Biochemist: What is the target, and where is the site?

Structural biologist: It is a bacterial protein containing a polymerase nucleotidyl transferase domain. The site spans helices, strands and a loop near the end of the chain shown. Every structure here, and every verdict on binding, is computed rather than measured.

Biochemist: The target sequence is: MSRDARTAGETVEAWLATAVERLVRELDPERILLFGSHARGTAGRRSDLDLIVVWDTQLEPLERIGRVLELLADAPRSVDVLVYTPAEFAERADLPFLRGVLREARVLYERGEAPARGQALAPPG

The starting binder, a nanobody, is: QLQLVESGGGLVQAGGSMRLSCAASRNIRFRLIGWHRQAPGKQRELVAKINFDKTNYADSVKGRFTISRDNTKNTVYLQMNSLKVEDTAVYYCAADAIFSPYRYWGQGTQVTVSS

Co-folded model of the target and the binder:
């Protein structure tokens, strides 16, 4: 029986912020989304991190996943990654699998915005 | 930076209808968007939200309000029917981010329901 002193929910959030910055720097993706239990707010201590990376690339599908997972090798949880090109993502968004995913997904990054750093902006007034 | 601009507010009699629009400066097809409202002296409350094609409503507006998205115009709407004086408020649209719930806000549009 081993206890590992690493990894709390706060550690996962801190790592995600760093991971997003790294993915943006290395791949210049169009979009990064979180889905699954972490996006729903139902994640347990050992729940997988489920990510979608939308990335304009010429690589074959399995090569894309390998590249992204290499950049995420330091993750504190198992990471499941889906990688689409922007065209593939747009075409498949309304198909049953992605539609279900997108109804729960949360945006981690969209091109043209600063990566999230944790502070909510105050509402006007 | 994502910018949101509300329009469509104004004066309407009780029982009437009104449609609010929230135009976005960037693609919001895959982003959680919420309509919130704040009446004078009251706390801001979530009224309706849409994530992709899934919608949710506050109990006080169920059956009367409908949120929808037009991806070709990059705009989210709030159709308000059977309006009540209690619906009088400034209405804001907001877009969510995972670590900063409702990070982006519009400036608001006034809705006034007269009896």
């Amino acid at each position: 029986m081993s206890r590992d002193a690493r990894t709390a929910g706060e550690t996962v959030e801190a790592w995600l912020a760093t991971a997003v910055e790294r993915l943006v720097r290395e791949l210049d993706p169009e979009r990064i989304l979180l889905f699954g239990s972490h996006a729903r707010g139902t994640a347990g201590r050992r729940s997988d991190l489920d990510l979608i990376v939308v990335w304009d690339t010429q690589l074959e599908p399995l090569e894309r996943i390998g590249r992204v997972l290499e950049l995420l090798a330091d993750a504190p949880r198992s990471v499941d990654v889906l990688v689409y090109t922007p065209a593939e993502f747009a075409e498949r968004a309304d198909l049953p699998f992605l539609r279900g995913v997108l109804r729960e997904a949360r945006v981690l990054y969209e091109r043209g915005e600063a990566p999230a750093r944790g502070q909510a902006l105050a509402p006007p007034g | 930076q994502l910018q949101l601009v509300e329009s469509g507010g104004g004066l309407v009699q009780a029982g009437g209808s009104m449609r609010l629009s929230c135009a976005a400066s960037r693609n919001i097809r895959f982003r959680l968007i919420g309509w919130h409202r704040q009446a004078p002296g009251k706390q801001r409350e979530l009224v309706a939200k849409i994530n992709f094609d899934k919608t949710n409503y506050a109990d006080s507006v169920k059956g009367r309000f409908t949120i929808s998205r037009d991806n070709t115009k990059n705009t989210v709407y709030l159709q308000m029917n059977s309006l009540k004086v209690e619906d009088t408020a400034v209405y804001y649209c907001a877009a969510d981010a995972i670590f900063s719930p409702y990070r982006y806000w519009g400036q608001g549009t006034q809705v006034t329901v007269s009896s």

Numbering is sequential along each chain, with no antibody scheme, and mutations are always in the binder. In CDR2, N51 hydrogen-bonds to the target backbone at R103 and A105, while D53 forms salt bridges with target R99 and R103. Say we engineer in N51->V and D53->Y. Gain, loss, or no real change?

Structural biologist: A large predicted loss, with no reliable bound pose. Valine's side chain cannot hydrogen-bond and tyrosine lacks the charge, so either could be responsible. The start remains the reference, our best design so far.

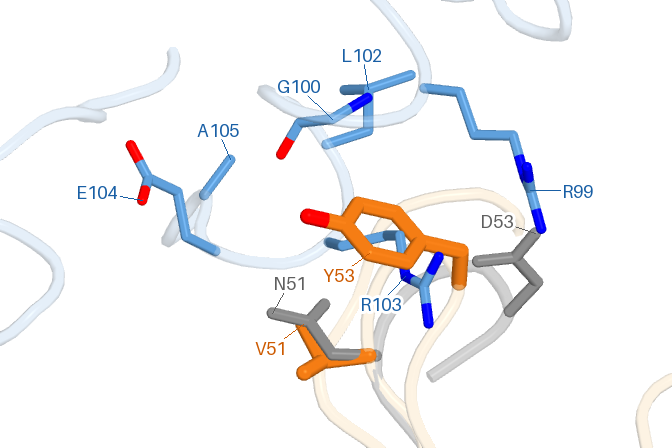
N51->V and D53->Y overlaid on the reference pose near target R99, R103 and A105, with old side chains gray, new ones orange and target residues blue. The close-ups each come from a single predicted structure, whose polar contacts are dashed; the text counts only contacts that most of the models share.

Biochemist: F30 rests against target R31, F89, A93 and L102, and binder D96 pairs with target R106. Are F30->M and D96->W expected to increase affinity?

Structural biologist: No; a steep decrease is expected, and the pose is uncertain. Losing an aromatic ring, trading a salt bridge for bulk, or both could explain it.

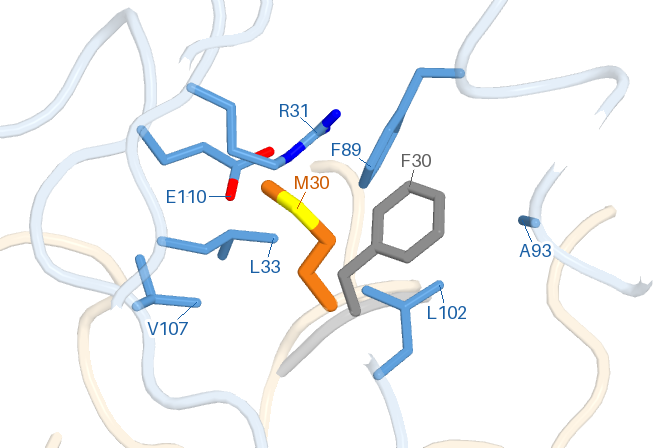
F30->M overlaid on the reference pose near target R31, F89 and L102.

Biochemist: K54 lies against target R103. So if I introduce K54->G with F30->Y, does binding go down?

Structural biologist: No, it holds about steady in the prediction, so the reference stays. Y30 keeps the ring's contacts except target A93. Binder residues 52 to 54 lose packing against target R103 while binder N51 gains some, suggesting the lysine is dispensable.

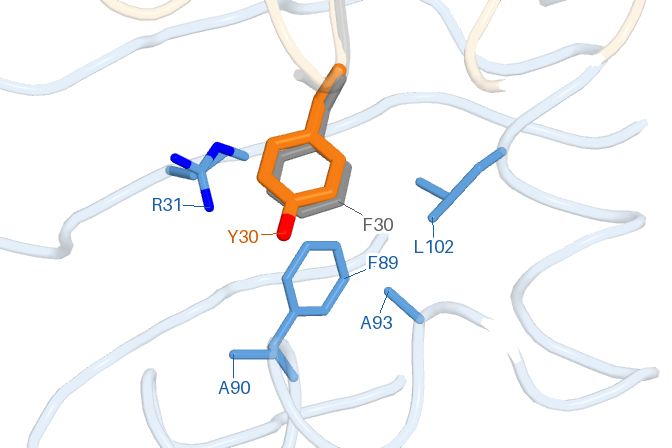
F30->Y beside target R31, F89, A93 and L102.

Biochemist: In CDR3, S100 only grazes target G118 and A120, and binder P101 has no steady partner. Does combining F30->Y, S100->A and P101->V do anything at all?

Structural biologist: Yes, it weakens modelled binding and leaves no dependable pose. The contacts don't explain this. Since Y30 is tolerated in the previous trial, I suspect altered loop shape, which proline normally constrains.

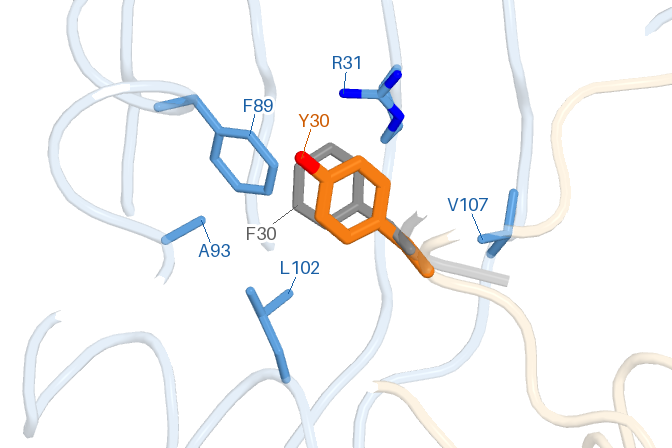
F30->Y near target F89, L102 and V107.

Biochemist: I98 touches target L34, R106 and L108 and shares a backbone hydrogen bond with target V107. Binder F99 touches target E13, L16 and L108. Could F30->Y, I98->L and F99->L cost some grip?

Structural biologist: No, the predicted grip tightens, and this becomes the reference. Y30 meets target R31, F89 and L102; L98 keeps only target R106 and L108; L99 meets target L16, V20 and L108. Leucine may fit that hydrophobic patch better, but no mutation is isolated.

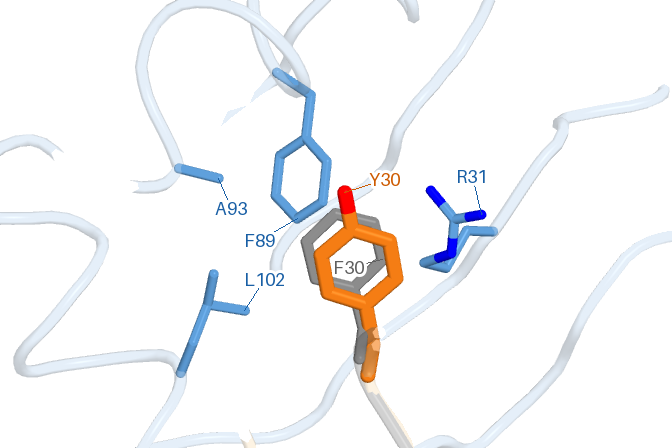
F30->Y among target R31, F89, A93 and L102.

Biochemist: Binder R31 contacts target V107 and forms a salt bridge with target E113, while binder N51 retains its hydrogen bonds. Is the interaction likely to be reinforced by R31->Q and N51->R?

Structural biologist: No, it is predicted to be badly undermined, with no convincing pose. Glutamine gives up the charge pair, and a long, positive arginine probably fits poorly beside target R103.

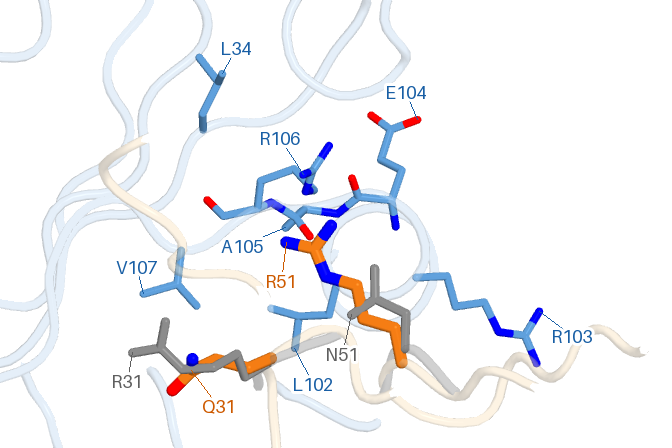
R31->Q and N51->R overlaid on the reference pose near target R103, A105 and V107.

Biochemist: N27 brushes target R31 and E110, and binder Y102 leans on target A120. Say we put in N27->D and Y102->R. Gain, loss, or neither?

Structural biologist: A heavy computed loss, without a settled pose. Such sparse contacts explain little, though the new charges may be unwelcome.

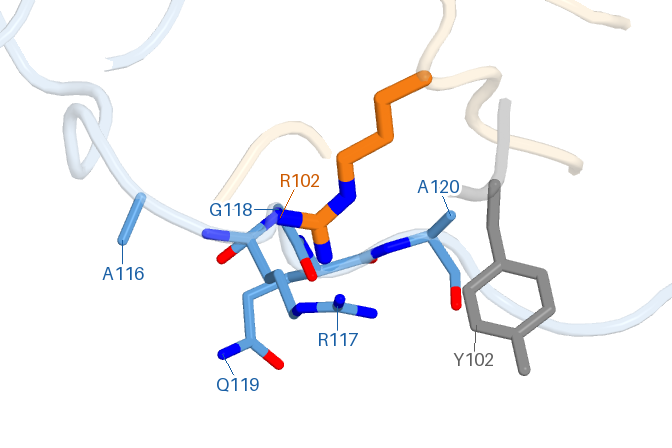
Y102->R overlaid on the reference pose near target R117 and A120.

Biochemist: L98 sits against target R106 and L108, while binder S100 hardly reaches the target's loop. Are L98->N and S100->Y expected to raise affinity?

Structural biologist: Yes, an increase is expected, and both join the reference. The pose shifts: Y100 covers target L34, R106 and L108, while N98 meets target Y109 and E113 and hydrogen-bonds to the target backbone at E110. Binder L99 leaves target L16 and V20. The ring seems to take over the hydrophobic patch, leaving asparagine a more polar setting.

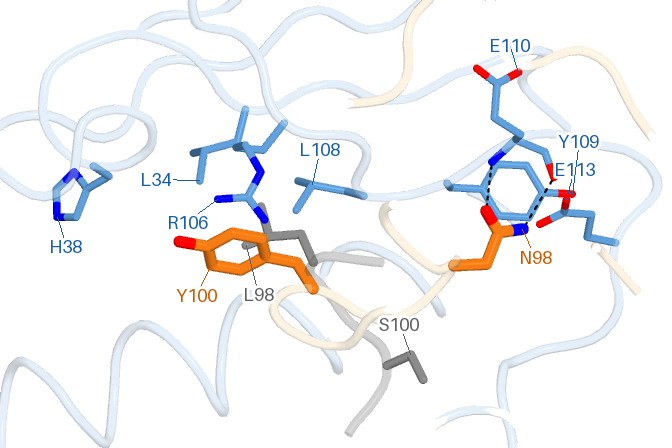
L98->N and S100->Y near target L34, L108 and E110, with the old binder overlaid on the new pose.

Biochemist: So if I remove that ring with Y100->S and add Y30->F, beside target F89, does binding go down?

Structural biologist: Yes, predicted binding drops sharply. F30 keeps the same partners, but S100 merely skims target A120. Uncovering target L34 and L108 is the likelier cause.

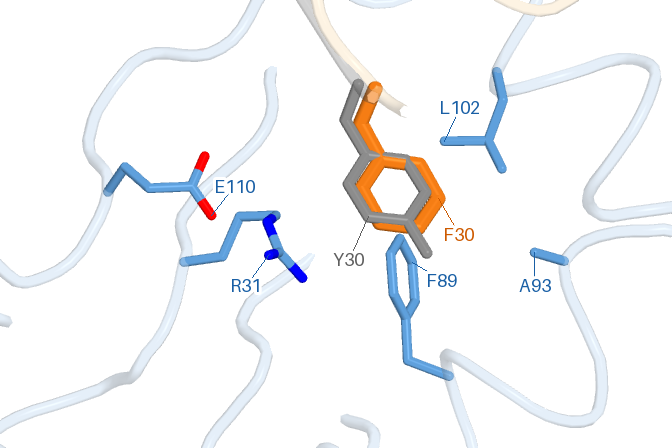
Y30->F beside target R31, F89 and L102.

Biochemist: Binder R103 lies near the similarly charged target R106, and binder Y104 touches target A116. Do R103->Y and Y104->L do anything to binding?

Structural biologist: Yes, they weaken it in the model. Y103 contacts target R106, L104 contacts target Q119, and binder Y92 loses target P124. Relieving repulsion ought to help, so perhaps losing the ring at binder position 104 outweighs it.

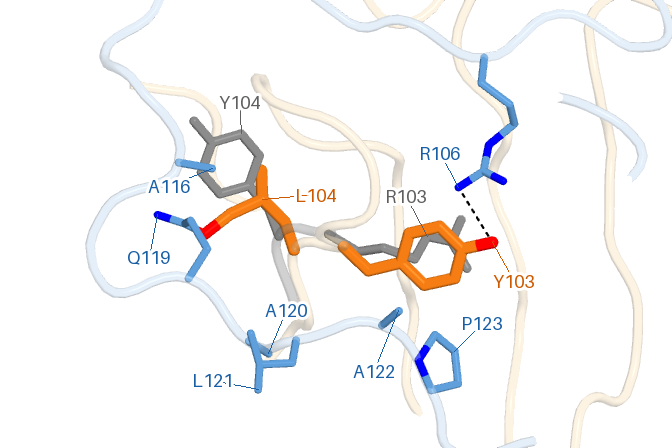
R103->Y and Y104->L near target R106, A116 and Q119.

Biochemist: Y30 still adjoins target F89, and N98 bonds to target E110. Could Y30->W and N98->R cost the binder some grip?

Structural biologist: Yes, the computed grip loosens greatly. W30 adds target A93, R98 swaps asparagine's contacts for a backbone bond to target V107, and binder Y100 loses target L34. Either bulkier residue might disturb the fit.

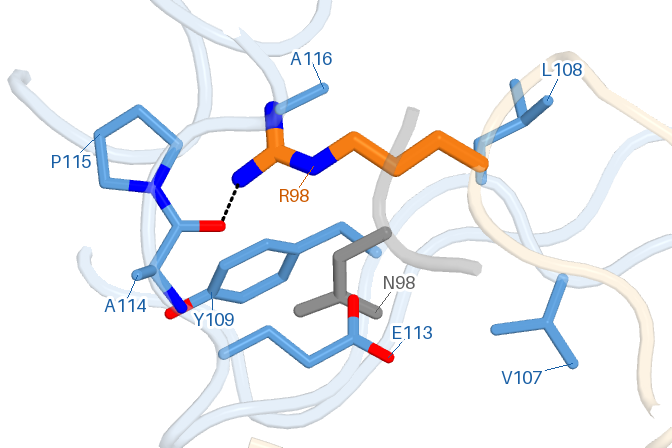
N98->R near target V107, Y109 and E113.

Biochemist: R29 now makes only glancing contact with target A93 and D94. Is the interaction likely to be reinforced by R29->I with N98->L?

Structural biologist: No, the prediction has it severely undermined, with no trustworthy pose. Leucine is acceptable at 98 in an earlier reference, so it may now compete with binder Y100, or R29's charge may matter more than its contacts suggest.

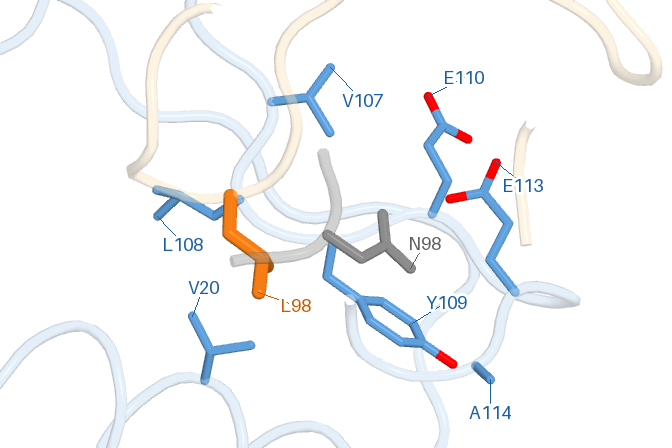
N98->L overlaid on the reference pose near target Y109, E110 and E113.

Biochemist: D53 still pairs with target R99 and R103, and the binder's own R103 remains near target R106. Say we make Y30->F, D53->N and R103->K. Gain, loss, or no change?

Structural biologist: A large predicted loss, and no clear pose. Phenylalanine is tolerated elsewhere and lysine preserves charge, so neutralizing D53 is my main suspect.

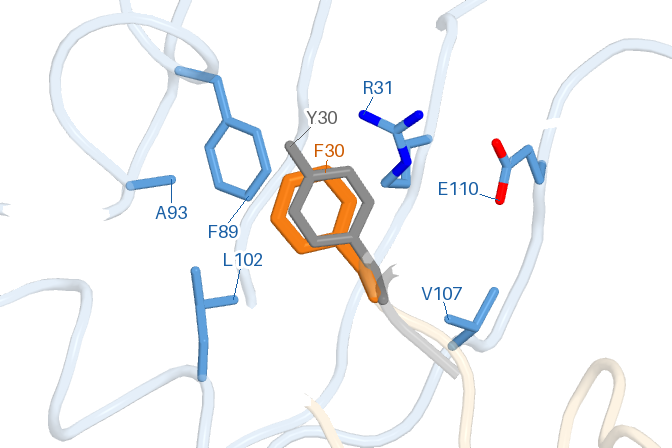
Y30->F near target R31, F89 and A93.

Biochemist: R26 hydrogen-bonds to the target backbone at G112 and touches target E113. If I introduce R26->E and replace the ring beside target F89 through Y30->K, does binding fall?

Structural biologist: Yes, steeply in the model, which cannot place the binder reliably. Glutamate could repel target E113, and lysine would bring charge into a largely hydrophobic pocket beside target R31.

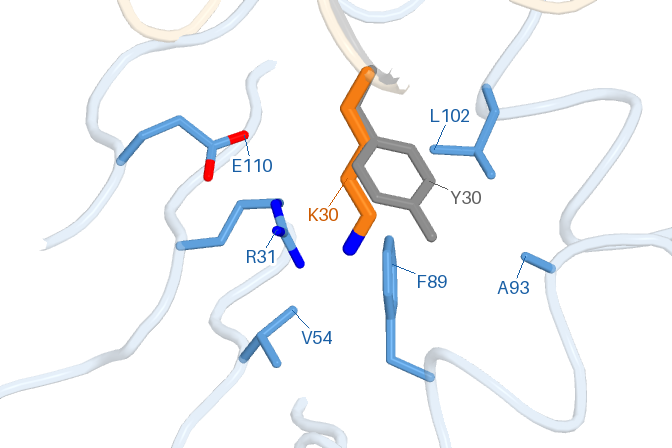
Y30->K overlaid on the reference pose near target R31, F89 and L102.

Biochemist: A97 lightly contacts target V107, A116 and L121, with binder R29 and N98 placed as before. Do R29->E, A97->G and N98->I change anything?

Structural biologist: Yes, they greatly weaken predicted binding, leaving the pose unresolved. Glutamate may repel target D94, glycine may loosen the loop, and isoleucine lacks asparagine's polar group.

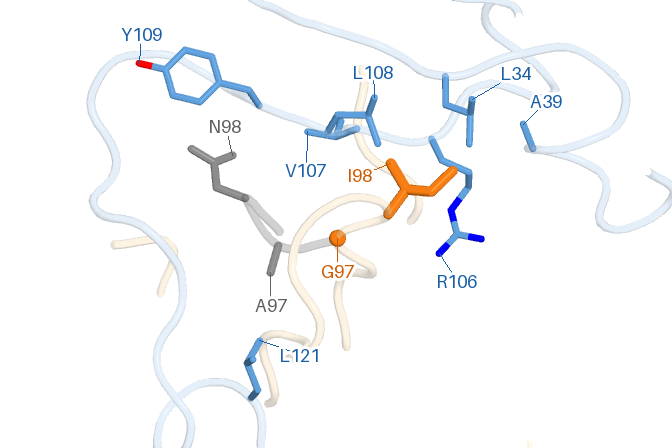
A97->G and N98->I overlaid on the reference pose near target R106, V107 and L108.

Biochemist: Y30 touches target R31, F89 and L102, and N98 touches target Y109, E110 and E113. Do Y30->F and N98->F affect binding at all?

Structural biologist: Yes, they strengthen it in the prediction, and both are kept. The pose shifts, and F98 spans target E13, L16, L34, R106 and L108, with a backbone bond to target V107. F30 adds target A93 and binder L99 regains target L16, although binder R26 loses its contacts. Filling the hydrophobic patch with F98 plausibly helps, but the mutations come together.

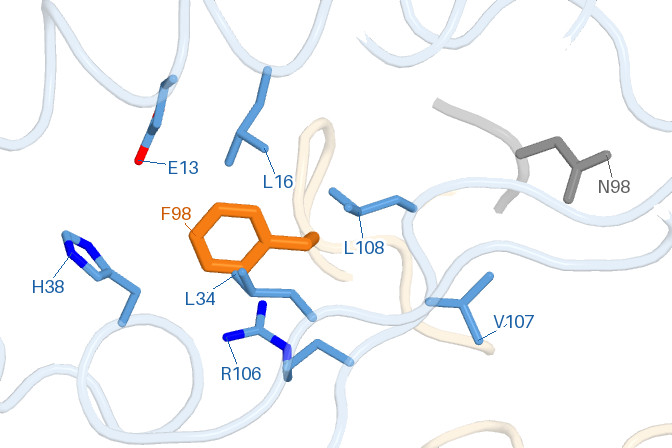
N98->F near target L16, L34 and L108, with the old binder overlaid on the new pose.

Biochemist: Which design is best overall?

Structural biologist: That one, predicted to be far better than the start. Its net mutations are I98->F, F99->L and S100->Y, giving: QLQLVESGGGLVQAGGSMRLSCAASRNIRFRLIGWHRQAPGKQRELVAKINFDKTNYADSVKGRFTISRDNTKNTVYLQMNSLKVEDTAVYYCAADAFLYPYRYWGQGTQVTVSS

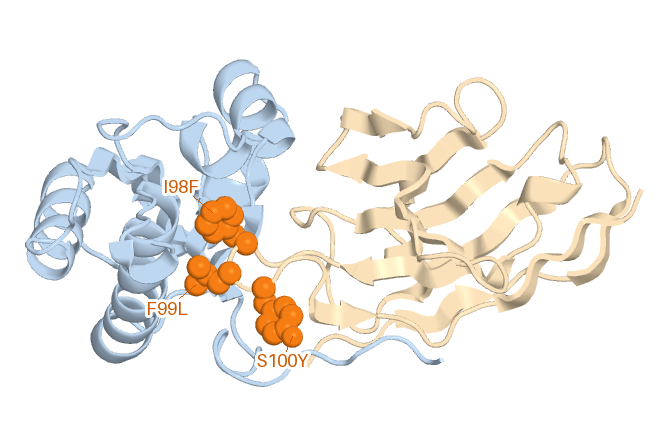
The final complex, with the target pale blue, the binder pale orange and side chains differing from the start as orange spheres.

Biochemist: So what does this target want from a binder?

Structural biologist: The predictions favor a CDR3 aromatic ring over target L34, R106 and L108. Binder F98 supplies it, with L99 alongside and Y100 moved to target A120. They also favor phenylalanine or tyrosine at binder position 30, against target F89 and L102.

Around these, they favor complementary charges: binder D53 with target R99 and R103, binder D96 with target R106, binder R31 with target E110 and E113, and binder R29 with target D94. Binder N51 adds hydrogen bonds to the target backbone, and binder F52 covers target A93 and L102.

Designs that remove those polar partners, put charge at position 30 or uncover the hydrophobic patch fare poorly in the predictions, though with mutations always grouped, each position's share remains an inference.